# Nanobody variants against a CobQ/CobB/MinD/ParA domain protein

The target is a CobQ/CobB/MinD/ParA nucleotide binding domain-containing protein from unclassified Betaproteobacteria.

Target sequence: MIVTLYSTKGGCGKTTLALCLAAYWSRRRSTVLVDADPQASLELCDKQVLPVPIVRDTSEDIGKTVARLAKDYERVVVDTAGFKRKKNLDALTQADFVLIPCKPSPFDVREAVAAVGLVREIAESKERRRRPIHHGIVLTMAQRTAITAQIRQDLIATEMPILSAQIGQRVAFVETPLAGLPEEDSVAFLEVRLLAKEIRRRANG

Starting nanobody, numbered sequentially along the chain: QVQLQESGGGLVQPGGSLRLSCAASGTTRPLAVLGWYRQAPGKERELVASIFLGGPTEYAESVEGRFTISRDNVKNTLYLQMNSLKPEDTAMYYCRDIETKSWGQGTQVTVSS

Co-folded model of the target and the binder:
């Protein structure tokens, strides 16, 4: 299963979330994380607390790399660059599921809707042979506020593929590169697990 | 400061049903994530089901399709509807406020053939 994280805007927690998902799946599944973001700080990760293979590929051939890795790994997590480029299109074309992180703000919602539009456009391309690309928006850095609830309702009302899972604004996620996954009995860990299970369920359906 | 009290445990035959309740007190804020855990004799405590304030639920594979977690935010009460009970479901059942790491005292469920 190939899961590609994509956003058009930085600072939405995409790279941290890619790392959490890869680390979570690696506990029971052969898993690799593909670092396609030239500005990603994944090289700073402590391999003892995050023993996930990381393959750096910022080339125009990333689609071939992802397809090759999918033959050897049960889970391939791809952390893309934050802008529209040919290599991002190739990574999206290979995806079984595209995860679109979105902070609960009007500007971030607009960018997430644009990202959904791009994924749907690629799904209609000759390269996908009009096969659907499963995709969803996950609210990140979410707080228990009326604004977050209103944004979720607005995305539902506009038929955007908003996931039921969401990722809170938590120190445990900031610490992940050096401290590893959140504690198994924490809210942060349960959020990651809920998200991982929802992605798998939607990618199969 | 959150206090949790379970009830609804008991003895039931295989294939039977029970509904567990957990009353939460000592807080005026809605609890973010609530869970039911169980501990069988000689085993570690395991998460059975969890529910987020926004509604998302998750179940252990061993209980999926048989158990239903729910919450009443007005009564500040967590529920576990347990159907098609099996001897393997025999355990002490605990509710937990996962954010504060607070535990209830537990309620015994015994499924006896």
């Amino acid at each position: 299963m190939i899961v590609t994280l994509y956003s058009t805007k930085g600072g939405c927690g995409k790279t941290t979330l890619a790392l959490c998902l890869a680390a979570y799946w690696s506990r029971r599944r052969s898993t690799v994380l593909v670092d396609a973001d030239p500005q990603a700080s994944l090289e700073l990760c402590d391999k003892q607390v995050l023993p996930v293979p990381i393959v750096r590929d910022t080339s125009e051939d990333i689609g071939k790399t992802v397809a090759r890795l999918a033959k050897d790994y049960e889970r391939v997590v791809v952390d893309t660059a934050g802008f529209k480029r040919k290599k991002n299109l190739d990574a999206l074309t290979q995806a079984d599921f595209v995860l679109i992180p979105c902070k609960p703000s009007p500007f971030d919602v607009r960018e997430a809707v644009a990202a959904v539009g791009l994924v749907r456009e690629i799904a209609e391309s000759k390269e996908r042979r009009r096969r659907p690309i499963h995709h969803g928006i996950v609210l990140t850095m979410a707080q228990r506020t009326a604004i977050t609830a209103q944004i979720r309702q607005d995305l539902i009302a506009t038929e955007m593929p908003i996931l039921s899972a969401q990722i809170g604004q938590r120190v445990a996620f900031v610490e992940t590169p050096l401290a590893g996954l959140p504690e198994e009995d924490s809210v942060a860990f349960l959020e990651v697990r809920l998200l991982a299970k929802e992605i798998r369920r939607r990618a199969n359906g | 400061q959150v206090q949790l009290q379970e009830s609804g445990g008991g003895l039931v035959q295989p294939g039977g049903s029970l509904r567990l309740s957990c009353a939460a007190s000592g807080t005026t804020r809605p609890l973010a994530v609530l869970g039911w855990y169980r501990q069988a004799p000689g085993k570690e405590r395991e998460l059975v089901a969890s529910i987020f304030l926004g509604g998302p639920t998750e179940y252990a594979e061993s209980v999926e399709g048989r158990f239903t977690i729910s919450r009443d935010n007005v009564k500040n009460t967590l529920y576990l509807q347990m159907n098609s009970l099996k001897p393997e479901d025999t355990a002490m059942y605990y509710c937990r406020d996962i954010e504060t790491k607070s535990w209830g005292q537990g309620t015994q469920v015994t499924v006896s053939s």

All structures and outcomes here are model predictions, untested by experiment.

## 1. L53N

L53N, in the binder's CDR2, is predicted to be neutral. Neither the leucine nor the polar asparagine yields a reliable binding pose, so there are no contacts to compare. The starting design remains the incumbent.

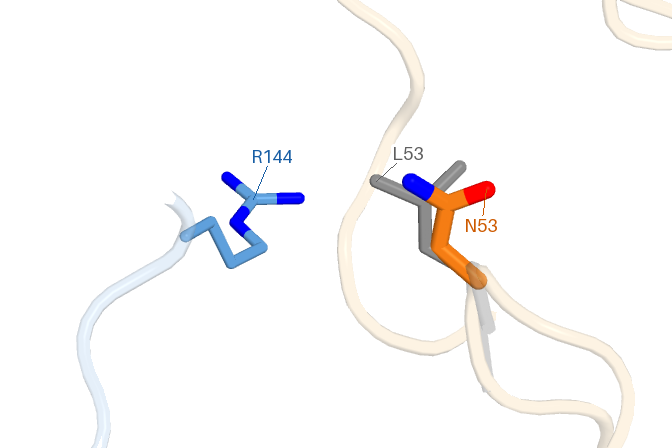
L53N near target R144, with the old side chain gray, the new one orange and target residues blue. Dashes in these pictures mark polar contacts in a single prediction; the text counts only contacts that most of the models share.

## 2. F52Y

Predicted affinity is lower with F52Y, which adds a hydroxyl to a CDR2 ring. The complex is uncertain before and after, leaving the loss unexplained.

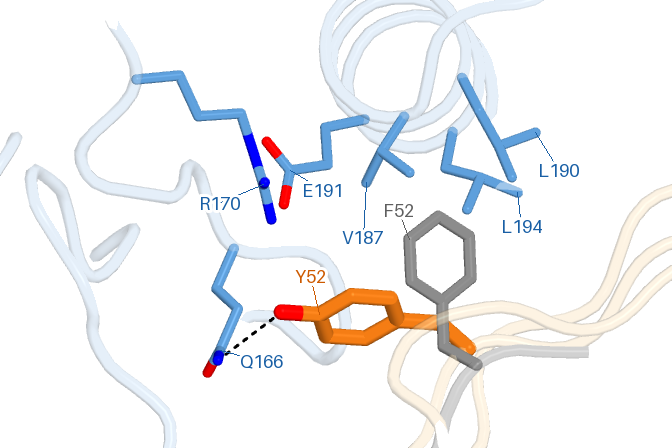
F52Y with target residues including L190, E191 and L194.

## 3. K101G

K101G in CDR3 is computed to be unfavorable. It removes a positive charge and loosens the backbone, but without a dependable pose neither effect can be tied to a contact.

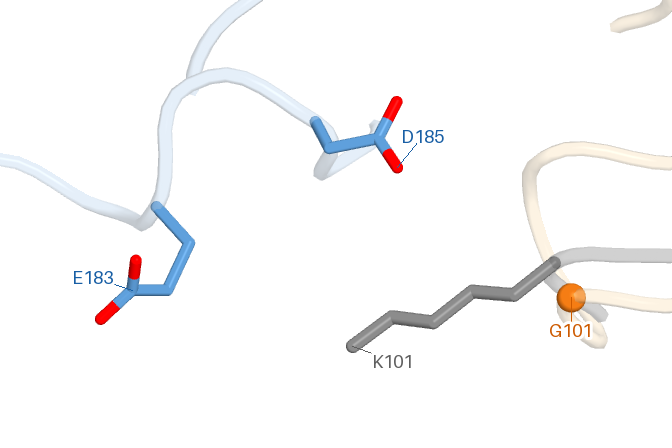
K101G with target E183 and D185.

## 4. R96K and I98N

The CDR3 pair R96K and I98N is predicted to be beneficial, and a well-defined complex appears. K96 forms a salt bridge with D185 in a target loop. N98 hydrogen-bonds to the backbone of that aspartate, which isoleucine's side chain cannot do, and rests against target L190. Either mutation or both could be responsible. This variant becomes the incumbent.

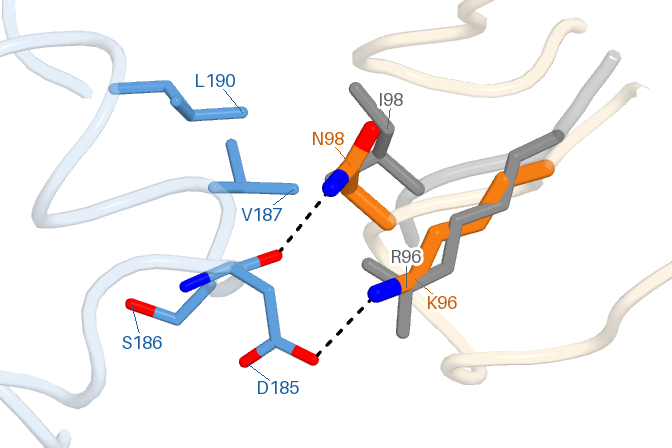
R96K and I98N with target D185, S186, V187 and L190.

## 5. F52N and N98R

Combining F52N in CDR2 with N98R in CDR3 brings a large predicted loss. In the incumbent, F52 lies against L190, E191 and L194 on a target helix; the variant has no reliable pose. Asparagine offers little nonpolar surface for that patch, and arginine may be too long to reproduce N98's hydrogen bond.

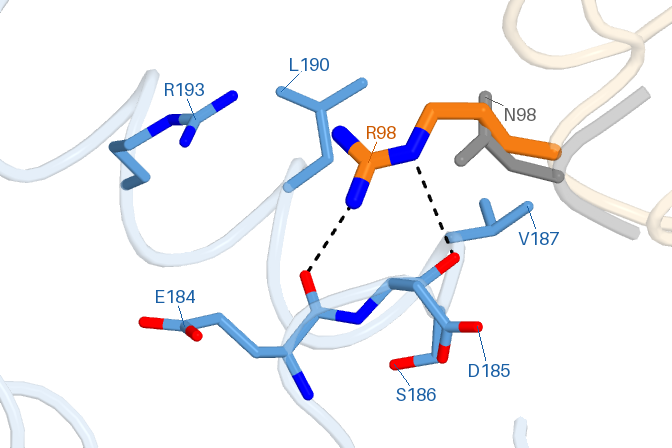
N98R with target residues including D185, L190 and R193.

## 6. P30A

P30A in CDR1 leaves predicted affinity about the same. Proline and alanine alike hydrogen-bond to target R144 through their backbone, which probably explains why the side chain matters little. The incumbent keeps P30.

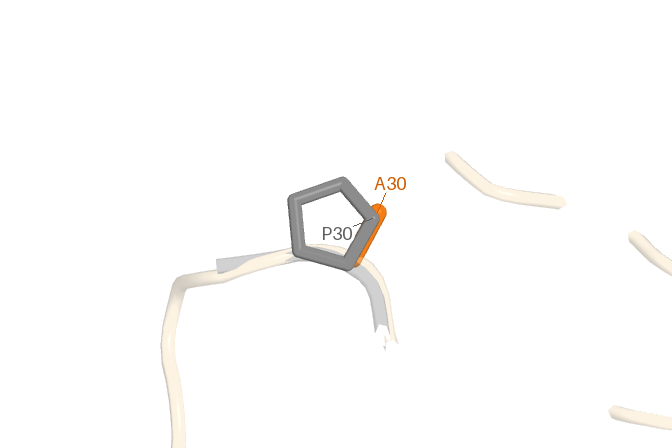
P30A, with no target residue close enough to be drawn.

## 7. F52Y, E99Q and K101R

Together, F52Y in CDR2 and E99Q and K101R in CDR3 are predicted to be strongly deleterious. The pose becomes uncertain. Besides altering F52's helix contact, the variant neutralizes E99, which pairs with target R144 and touches V187, and reshapes the cation that pairs with target E183 and D185. The loss cannot be divided among these mutations.

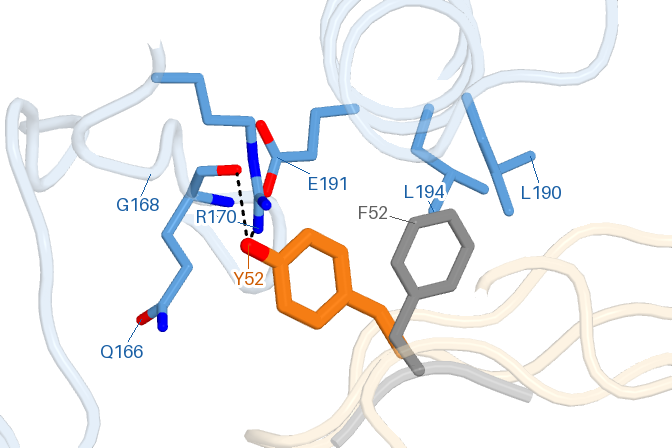
F52Y with target residues including R170, L190, E191 and L194.

## 8. F52W and N98Y

Predicted affinity is far lower with F52W in CDR2 and N98Y in CDR3. No convincing pose remains. Both original residues sit against target L190, so larger rings may crowd that surface, and tyrosine is unlikely to preserve the short hydrogen bond from N98 to the D185 backbone.

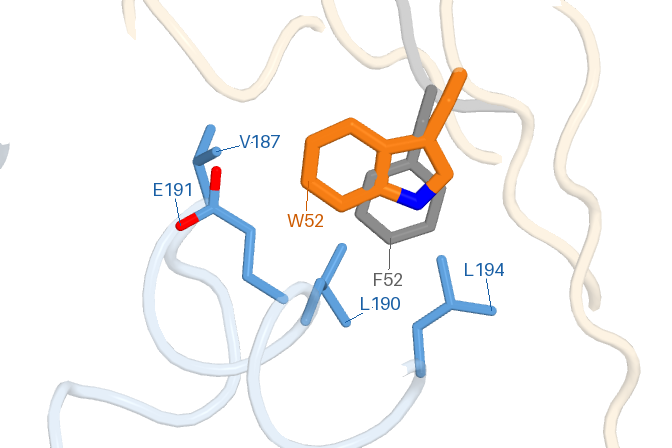
F52W with target V187, L190, E191 and L194.

## 9. L31V and E99P

L31V in CDR1 with E99P in CDR3 is computed to be highly unfavorable. The complex is no longer well defined. L31 only grazes target R144, whereas E99 forms a salt bridge with it. Proline removes that charge and constrains the loop, making it the likelier cause, though it is not tested alone.

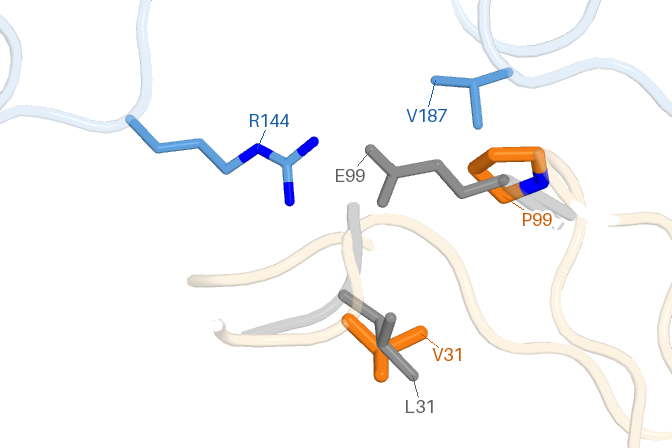
L31V and E99P laid onto the earlier design's pose, with target R144 and V187.

## 10. L31M, L53I and K101R

A large predicted loss follows L31M, L53I and K101R, one in each CDR. The pose is again unreliable. In the incumbent, L31 brushes target R144, L53 leans on it, and K101 pairs with the acidic loop. These mutations preserve hydrophobicity or charge, so shape may matter at one or more of the sites.

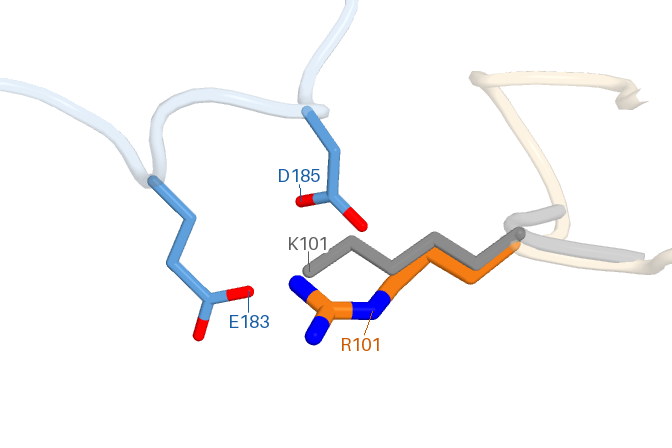
K101R laid onto the earlier design's pose, with target E183 and D185.

## 11. N98I

N98I, restoring the original CDR3 residue, is predicted to be deleterious. Isoleucine could still touch target L190, but its side chain cannot hydrogen-bond to the D185 backbone, and the pose becomes uncertain. K96 alone is thus insufficient to define the complex, which suggests that N98 contributes to the gain in variant 4.

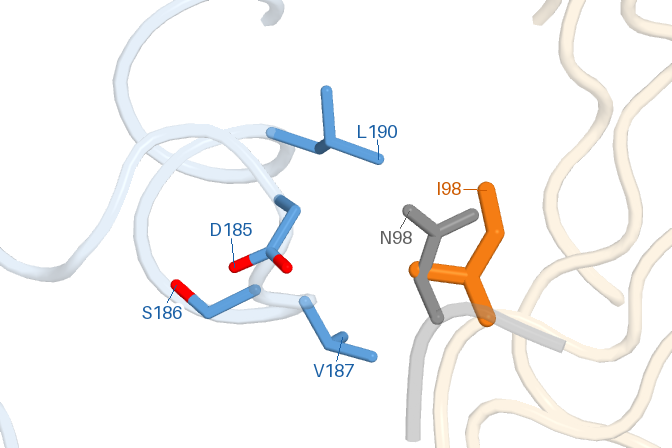
N98I with target D185, S186, V187 and L190.

## 12. E58R

With E58R in CDR2, predicted affinity is much lower. E58 forms salt bridges with R193 and K197 on the target helix and lies against L194; the variant has no dependable pose. Placing a positive charge beside these basic residues probably turns attraction into repulsion.

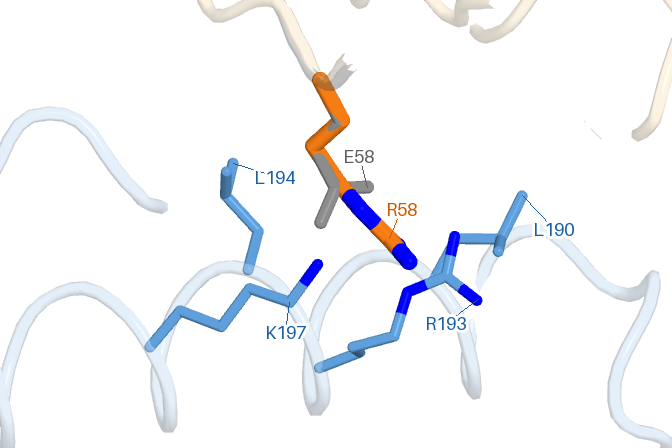
E58R laid onto the earlier design's pose, with target L190, R193, L194 and K197.

## 13. T57I

The CDR2 mutation T57I is computed to be unfavorable. T57 has no consistent contact with the target, yet isoleucine leaves the pose uncertain. The contacts do not explain this result.

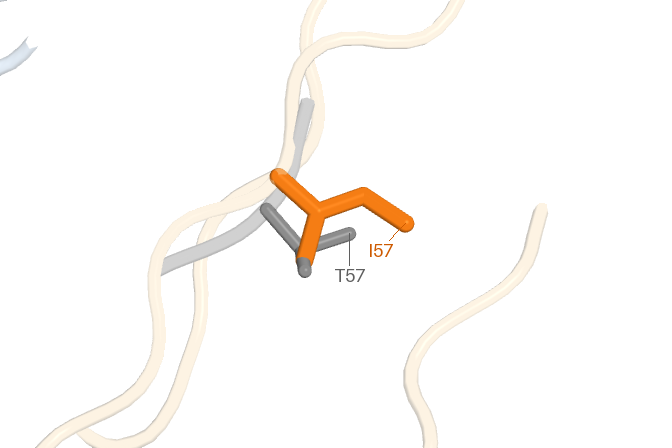
T57I, with no target residue near enough to be drawn.

## 14. E58D

Shortening the CDR2 acid with E58D gives a large predicted gain. D58 retains the salt bridges with target R193 and K197 and now packs against those residues instead of L194. Binder framework residue L47 also meets R193, and the backbone of binder Y59 hydrogen-bonds to R193 and K197. Meanwhile, binder A32 and V33 lose their packing against target V187 and L190, respectively.

The shorter side chain plausibly draws this edge of the nanobody closer to the helix while preserving the charge match. This variant becomes the incumbent.

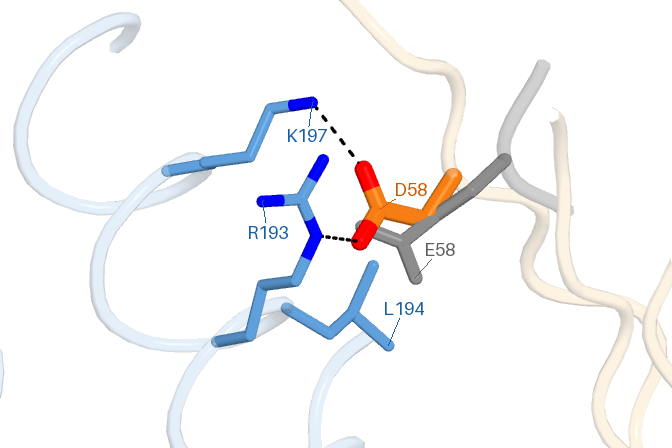
E58D with target R193, L194 and K197.

## 15. F52W

On its own, F52W in CDR2 is predicted to be strongly deleterious. Tryptophan keeps the contacts with target L190, E191 and L194 and also reaches V187. Elsewhere, binder P56 loses contact with target S164, although a like-charge approach between binder R29 and target R144 is relieved. The larger ring may shift the binder out of its best fit; touching more of the target does not ensure a predicted gain.

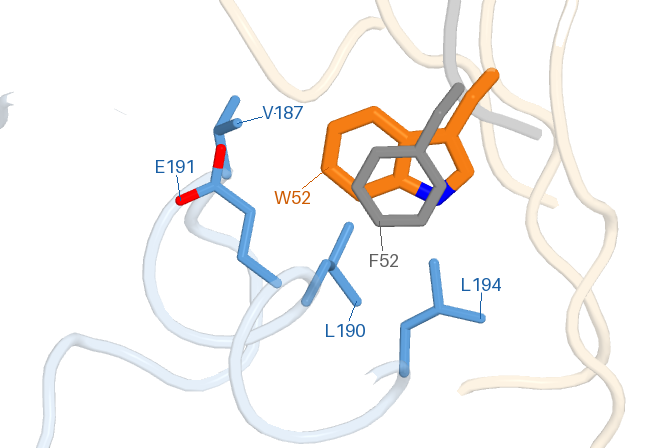
F52W with target V187, L190, E191 and L194.

## 16. A32Y, G54D and T57H

Predicted affinity is higher with A32Y in CDR1 plus G54D and T57H in CDR2. Where A32 only grazes target R144, Y32 packs against R144 and V187 and hydrogen-bonds to E191, a good use of a ring with a polar tip. Position 54 still has no consistent contact, and H57, like T57, just brushes target L194.

Binder S50 gains contact with target L190, while the P30 backbone bond to R144 and the packing of D58 against R193 are lost. Y32 is the most plausible source of the gain, but no variant isolates it. All three mutations pass into the new incumbent.

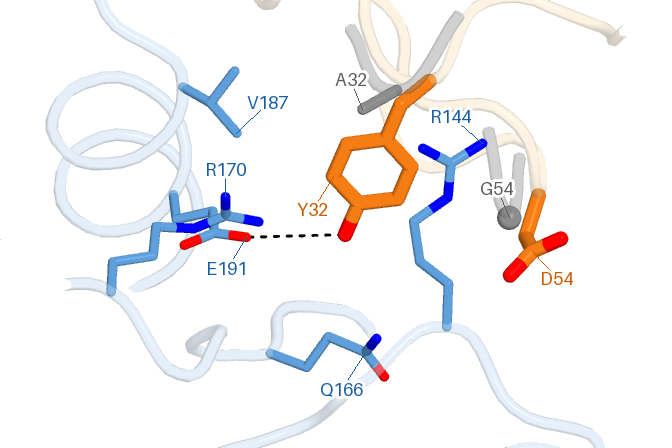
A32Y and G54D with target R144, Q166, R170, V187 and E191.

## 17. F52W and K96R

Pairing F52W in CDR2 with K96R in CDR3 yields a predicted loss. W52 touches the same target residues as F52. R96 keeps the salt bridge with target D185 and adds a hydrogen bond to its backbone, but binder S50 loses L190. Variant 15 makes tryptophan the likelier cause, leaving arginine's own effect unresolved.

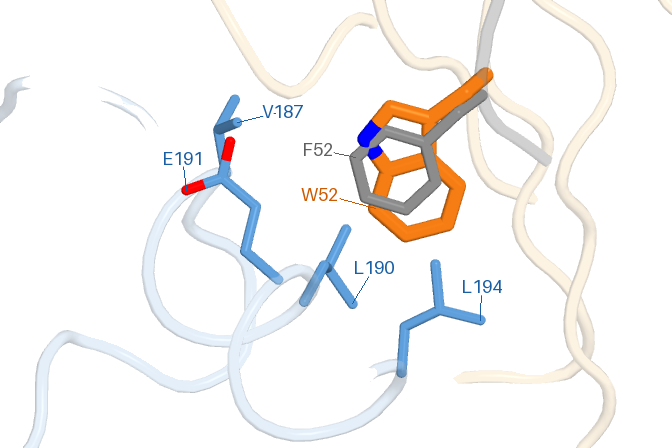
F52W alongside target V187, L190, E191 and L194.

## 18. F52W, H57T and K96R

F52W and H57T in CDR2, with K96R in CDR3, are computed to be unfavorable. W52 touches target L190 and L194 but no longer E191, and R96 engages D185 as in variant 17. Binder D58 gains contact with L194, while S50 loses L190. Position 57 stays peripheral, and restoring threonine does not rescue the other mutations.

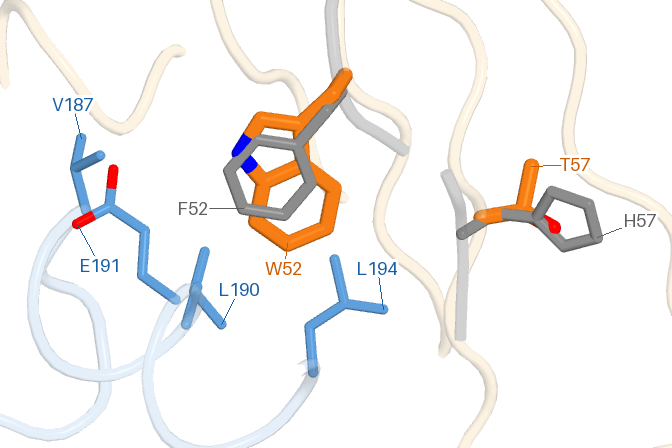
F52W and H57T with target V187, L190, E191 and L194.

## What the predictions favor

The best design is variant 16, carrying A32Y, G54D, T57H, E58D, R96K and I98N. Its interface is confidently modelled and its predicted affinity is far above that of the start.

Final sequence: QVQLQESGGGLVQPGGSLRLSCAASGTTRPLYVLGWYRQAPGKERELVASIFLDGPHDYAESVEGRFTISRDNVKNTLYLQMNSLKPEDTAMYYCKDNETKSWGQGTQVTVSS

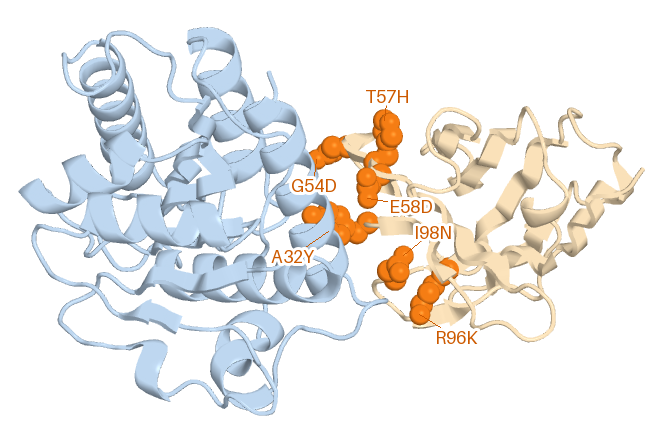
The final complex, with the target pale blue, the binder pale orange and side chains that differ from the start as orange spheres.

The predictions favor a binder that covers the nonpolar helix surface at target V187, L190 and L194 and matches the charges around it. Phenylalanine at binder position 52 suits the L190–L194 patch better than any replacement tried. Tyrosine at 32 adds packing against target R144 and V187 and a hydrogen bond to E191, though its benefit is seen only in combination.

Target R193 and K197 favor a short acid at binder position 58, the clearest single-mutation gain, with L47 and the Y59 backbone close by. The acidic target loop is served by K96 at D185, K101 at E183, and the compact amide of N98 at the D185 backbone. Binder E99 supplies the negative charge for target R144.

The predictions argue against a positive charge at 58, tryptophan or tyrosine at 52, isoleucine at 57 or 98, and glycine at 101. Replacing E99 or using arginine at 101 warrants caution, although those losses occur only alongside other mutations.